The target is a pentapeptide repeat-containing protein from Planktomarina: MTEPEEKNPWLRLARLSEDHEENKQLWNGYQKYLLRPNEEDYQRQMENPKFEEIEELSDTTIHAIQTKIQDRPTELDPFDEINMAADIQEIKMPLNLEGFYFAFPVWLTGLRFTASLNLNYAQFSHGALFTGCVFEKRLLARESNFGGDANFVDCKFNEGSS

The starting design is a 68-residue minibinder: MTLEEVKAEIKRLKERLEELQKEAYKQGKITEESFRQALEVVKRIEAAKAERRRLKRELGIPLSEDDQ

The two are predicted to dock like this:
Amino acid sequence: MTEPEEKNPWLRLARLSEDHEENKQLWNGYQKYLLRPNEEDYQRQMENPKFEEIEELSDTTIHAIQTKIQDRPTELDPFDEINMAADIQEIKMPLNLEGFYFAFPVWLTGLRFTASLNLNYAQFSHGALFTGCVFEKRLLARESNFGGDANFVDCKFNEGSS
Amino acid sequence: MTLEEVKAEIKRLKERLEELQKEAYKQGKITEESFRQALEVVKRIEAAKAERRRLKRELGIPLSEDDQ
């Protein structure tokens, strides 16, 4: 089953291949790459073993990623291009973000996840905030480290979500 | 606080959260400081919602979906 290609480069990166471990390693490495210019925050996050263990990506690998997803994702909220839309945006694909590391603040607003979202063991270094989101299928977030609390405001959970 | 006062506080806090988000979109980025402020507002919203649930139970008023 093929959905239209997503316009969000972070979503393309998260699903770059069918190998979840590869997707996680590339995502985490790209996040580390983006954080490098912020030396103070980089060193602070290096105190977390989950960040320290992230393998740094070579320039060749970074360029290959950018070429394959046809974009250069930035430090903004991974779903920021979707969040900037005036209307509620739908994310129709299952997202397996298990073990993903988020080096920057995450604030998702008005997103409808019509398929499952797996955030188990994910690391949110600056926390995460979900406002006005709809989770029509299962939302998994066991043992995620939110660097604080995961915060949900005006969200709807339609199936087995917590 | 009364139930009506708590409801008004929740409305005020949600309006502030929308203002913070609008300011972030106007700037084209989410700064660490603006995000921290948003999280503080959210904590206040959750506390007020908890008080709303307590007052409704005390008054015998059934909880709605929005009370979760």

The binder sets two helices against the target's strands. Its L17, Q21, I30, F35 and A38 surround target W107, its L39 and V42 lie against target L129 and N151, and its K14 and K49 form salt bridges with target D154. All structures and binding outcomes here are computed predictions, with nothing measured in the lab. Each variant makes substitutions in the binder, working from the current lead, initially the starting design.

## Variant 1

If Q21->M/A38->W were made, would predicted binding suffer? Yes, severely. Binder Q21 originally hydrogen-bonds to target T109, and A38 sits against target W107. Methionine gives up the polar amide, and tryptophan may crowd W107, but the variant has no reliable placement to support either explanation.

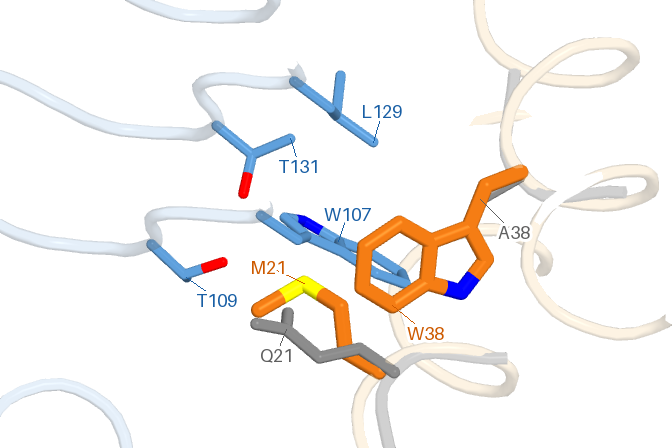
Q21->M/A38->W overlaid on the earlier pose, with old side chains gray, new ones orange, and target W107, T109, L129 and T131 blue. Only one of the repeated predictions is pictured each time, with dashes for its possible hydrogen bonds; the discussion ignores those that don't recur across predictions.

## Variant 2

In the model, does L17->V/L20->F/E46->S tighten or loosen the complex? It loosens it greatly. In the current lead, L17 rests on target W107, L20 grazes it, and E46 skims target F152 and V153. Redistributing bulk beside W107 may spoil the fit, though the new contacts are too uncertain to read.

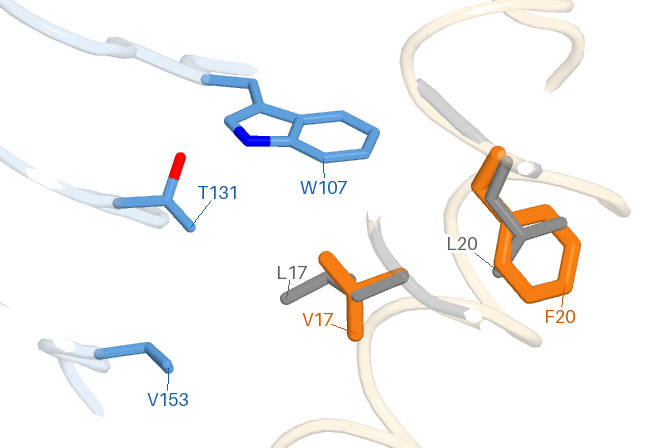
L17->V/L20->F overlaid on the earlier pose, beside target W107, T131 and V153.

## Variant 3

Does K29->F/L39->G reduce predicted binding? Yes, sharply, and no convincing complex emerges. Binder K29 only brushes target L76, whereas L39 lies against target L129 and N151. Glycine removes that side chain and tends to destabilize helices, making it a plausible but unproven cause.

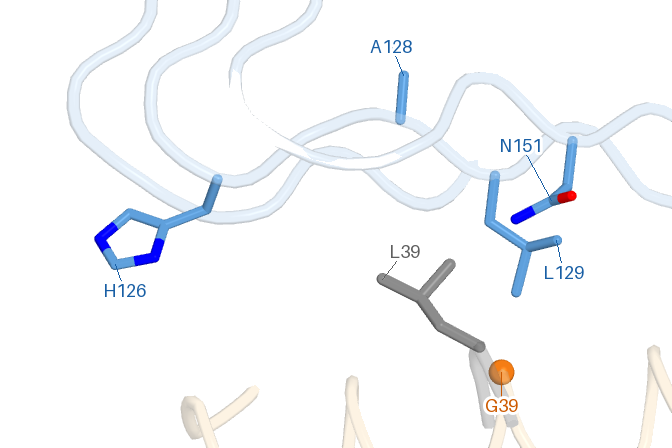
L39->G beside target H126, A128, L129 and N151.

## Variant 4

Is predicted binding increased, decreased or unchanged by Q21->F/Y25->K? It is increased, and this becomes the current lead. Binder F21 loses glutamine's hydrogen bond but stays against target W107 and T109. K25 touches target M84 as tyrosine did, and binder L17 gains contact with target T131. An aromatic ring may suit the broad surface of W107 better than an amide, although either substitution could supply the gain.

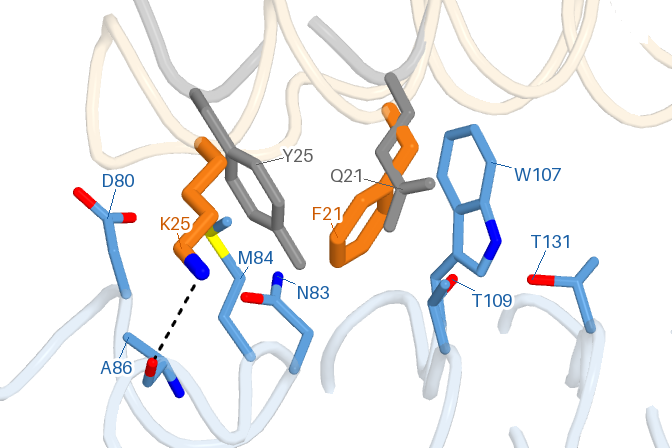
Q21->F/Y25->K with nearby target residues, including M84, W107 and T109.

## Variant 5

Would modelled binding suffer with G28->L/F35->Y? Yes, badly. In the current lead, G28 passes close to target L76, D80 and M84, while F35 nestles against target P105 to W107 and G127 to L129. Leucine could strain the binder's loop, or tyrosine could bury a hydroxyl without a partner. The variant's position is too uncertain to decide.

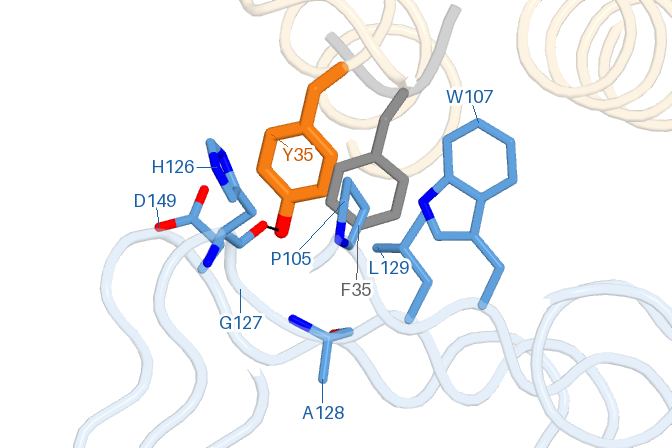
F35->Y among target residues including P105, W107, H126 and L129.

## Variant 6

Does F21->K/S64->D/Q68->N tighten or loosen the computed complex? It loosens it. Binder K21 still reaches target W107 and T109, but packing is lost between binder L17 and target T131, and between binder K14 and target D154. Positions 64 and 68 make no lasting contact before or after, so exchanging the ring for a flexible, charged chain is the likeliest cause.

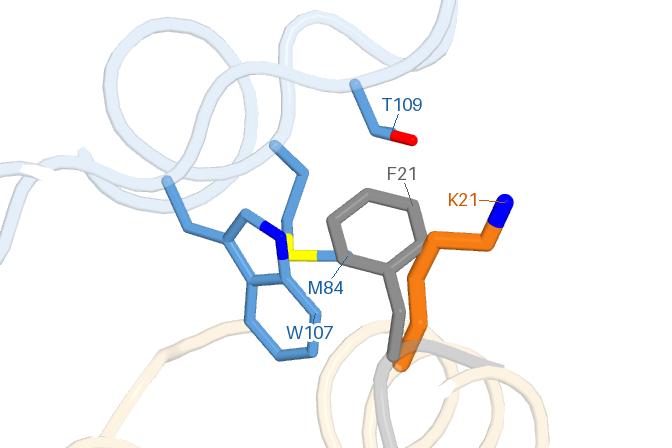
F21->K beside target M84, W107 and T109.

## Variant 7

Is K14->D/K25->L/E32->G expected to reduce binding? Yes, greatly, leaving no dependable bound arrangement. Aspartate puts a negative charge where binder K14 pairs with target D154, and glycine removes the side chain that hydrogen-bonds to target H126. Leucine also changes the residue facing target M84. Charge repulsion and a less stable helix could both contribute.

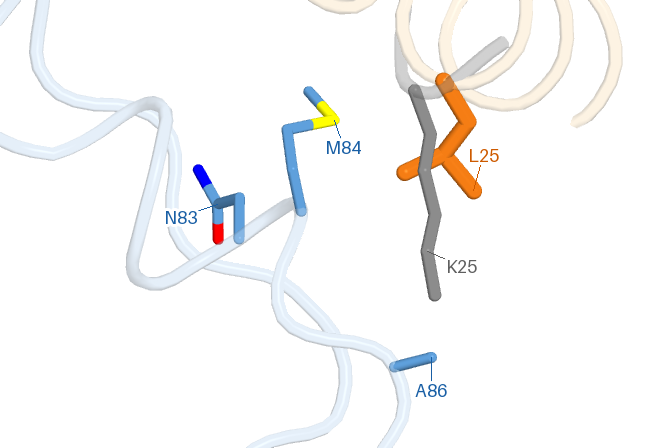
K25->L beside target N83, M84 and A86.

## Variant 8

Does E32->D/A38->Q leave predicted binding increased, decreased or unchanged? Decreased, by a wide margin. The shorter aspartate may miss target H126, which binder E32 reaches, and glutamine may not fit where A38 meets target W107. Without a trustworthy structure for the variant, both remain inferences.

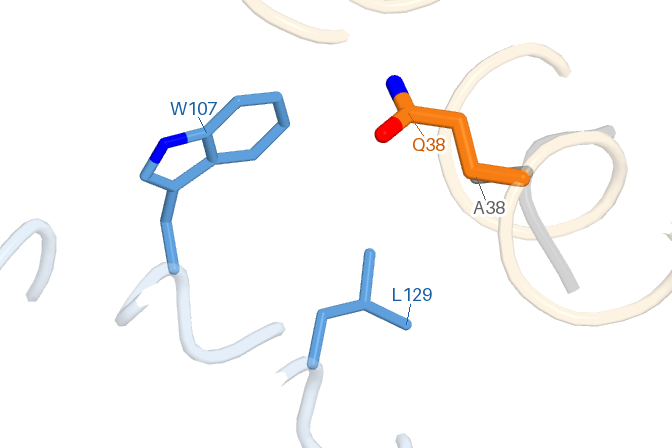
A38->Q beside target W107 and L129.

## Variant 9

If F21->D/K25->Y were made, would computed binding suffer? Yes, it would. Binder D21 restores a hydrogen bond to target T109, and Y25 touches target N83 as well as M84, but binder L17 loses target T131. Together with the lysine result, this suggests that nonpolar surface at position 21 is worth more than a charge or that hydrogen bond.

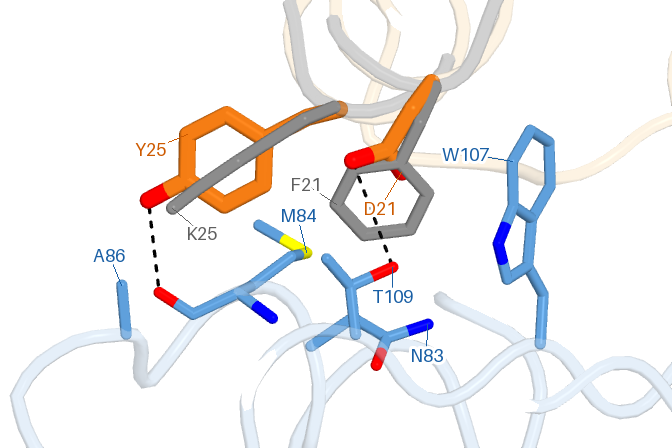
F21->D/K25->Y beside target N83, M84, A86, W107 and T109.

## Variant 10

In the model, does L17->M/F35->Y tighten or loosen the complex? It loosens it drastically, and the binder has no clear placement. Methionine replaces a leucine touching target W107, T131 and V153. Tyrosine again accompanies a large loss, suggesting that the pocket around binder F35 tolerates a hydroxyl poorly, though neither variant tests it alone.

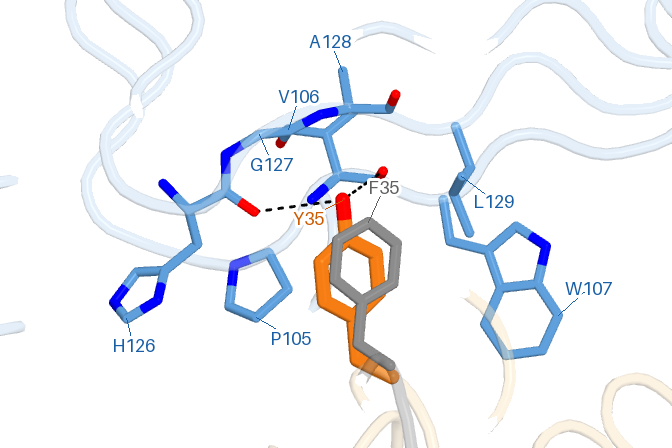
F35->Y beside target P105 to W107 and H126 to L129.

## Variant 11

Does L17->F/F35->W reduce predicted binding? Yes, it does. Binder F17 contacts target W107, L129 and T131, while W35 keeps most of phenylalanine's neighbours and hydrogen-bonds to the backbone of target H126. Binder K43 gains a salt bridge to target D149, but K14 and E32 lose their packing against target D154 and H126, respectively. The larger rings may shift the binder at a cost that outweighs the new contacts.

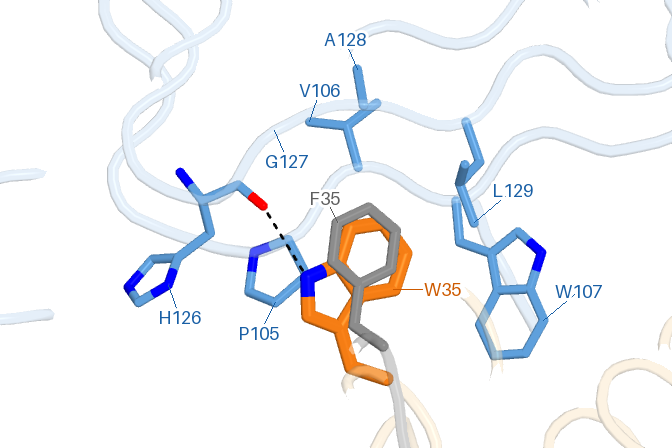
F35->W beside target P105 to W107 and H126 to L129.

## Variant 12

Is modelled binding increased, decreased or unchanged with E32->I/L39->Q/V42->A? It is increased, and these substitutions join the current lead. Binder I32 stays against target H126, giving up a hydrogen bond but removing a negative charge near target D41. Where L39 makes only glancing contact, Q39 hydrogen-bonds to target N151 and the backbones of A128 and D149.

Binder A42 keeps target N151 but lets go of L129 and V153, while binder K43 pairs with target D149 and I45 meets target V153. Less repulsion, new hydrogen bonds and a closer approach may all help.

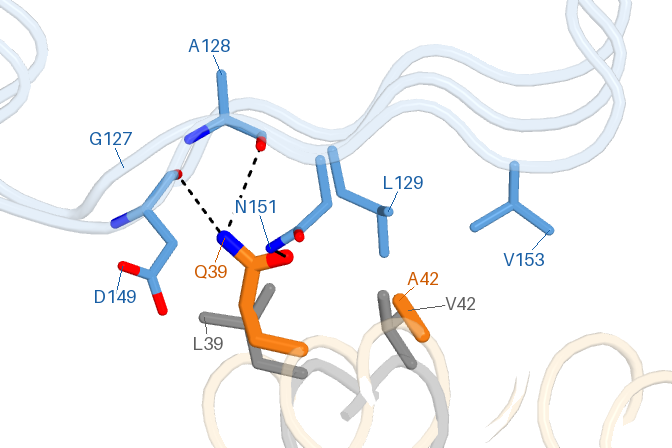
L39->Q/V42->A with target residues including A128, D149, N151 and V153.

## Variant 13

Would predicted binding suffer with E33->A/E46->N? No, it would improve, making this the current lead. Binder E46 only skims the target, whereas the shorter, neutral N46 hydrogen-bonds to the backbone of target F152. That bond plausibly explains the gain, even as binder L17 loses target V153. Position 33 has no persistent contact either way, though alanine could help by stabilizing the helix.

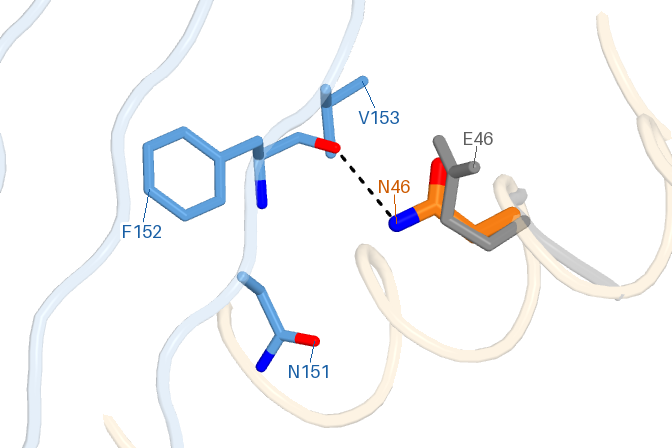
E46->N beside target N151, F152 and V153.

## Variant 14

Does L17->Y/F35->L/A42->V tighten or loosen the modelled complex? It loosens it greatly. Binder Y17 adds hydrogen bonds to target W107 and T131, but L35 lacks phenylalanine's contacts with target V106, G127 and A128. Binder V42 meets target L129, A150 and V153 in place of N151, while I45 loses its packing and N46 its hydrogen bond. An underfilled pocket and a displaced helix are both possible causes.

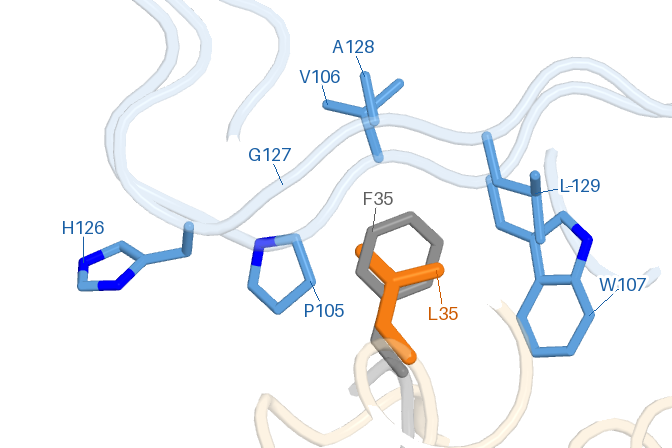
F35->L beside target P105 to W107 and H126 to L129.

## Variant 15

Does I30->M/N46->V/K49->L reduce computed binding? Yes, it reduces it. Binder M30 keeps target W107 but loses P105, V46 cannot make asparagine's hydrogen bond to target F152, and L49 gives up the salt bridge to target D154. Binder L17 regains target V153, apparently too little to compensate.

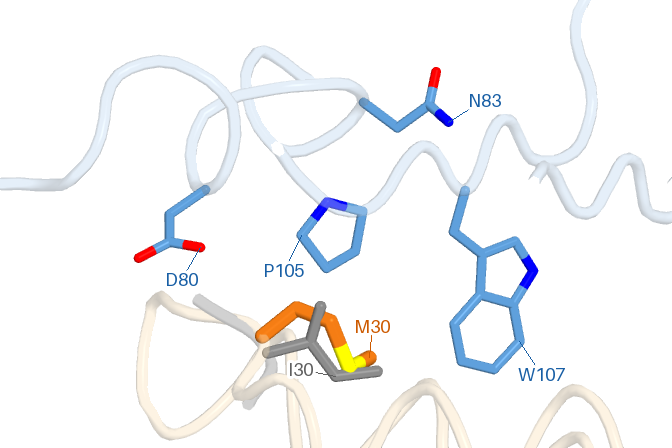
I30->M beside target D80, N83, P105 and W107.

## Variant 16

Is predicted binding increased, decreased or unchanged by L17->I/A38->W? It is heavily decreased, with no credible bound structure. Both original binder residues touch target W107. Isoleucine branches closer to the backbone than leucine and may fit differently, but another large loss with a bigger residue at 38 suggests crowding there.

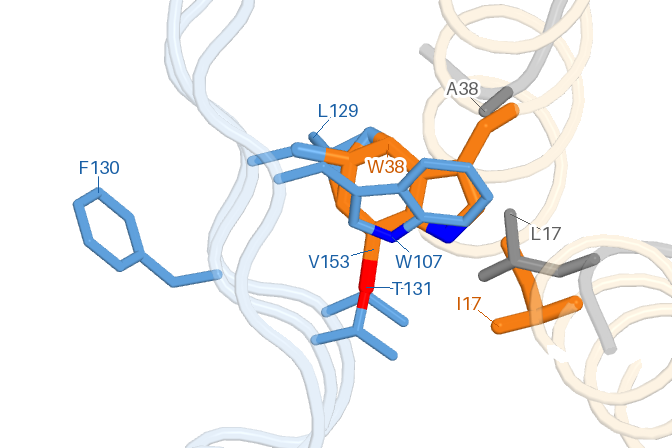
L17->I/A38->W beside target W107, L129, F130, T131 and V153.

## The resulting design

The best design carries Q21->F/Y25->K/E32->I/E33->A/L39->Q/V42->A/E46->N, from variants 4, 12 and 13. It is predicted to bind far better than the start, with a confidently modelled interface.

Its sequence is: MTLEEVKAEIKRLKERLEELFKEAKKQGKITIASFRQAQEVAKRINAAKAERRRLKRELGIPLSEDDQ

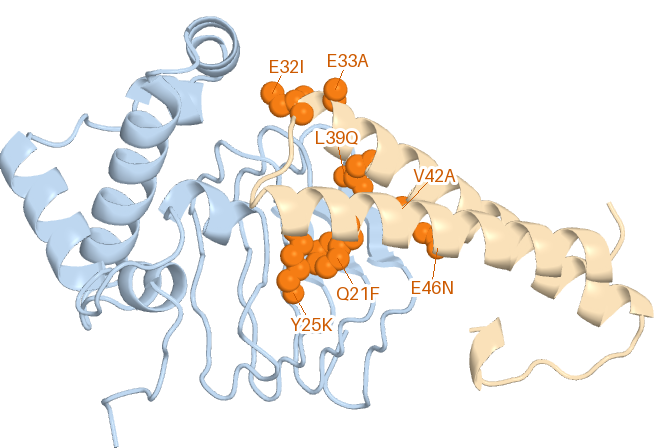
The whole final complex, with the target pale blue, the binder pale orange, and side chains that differ from the start as orange spheres.

## What this target wants

Because substitutions come in groups, preferences at single positions are inferred. The predictions favor a nonpolar cluster around target W107, built from binder L17, L20, F21, I30, F35 and A38. Phenylalanine appears to suit positions 21 and 35, small alanine 38 and 42, and uncharged isoleucine 32, near target H126 and D41.

Beside that cluster, they favor amides at binder 39 and 46 that reach the target's backbone, with I45 against target V153. Complementary charges complete the interface: binder K14 and K49 with target D154, binder K43 with target D149, and binder E65 with target K156.

The predictions argue against enlarging binder A38, replacing F35, putting a charge at 21, introducing glycine into the second helix, or giving up the lysines facing target D154.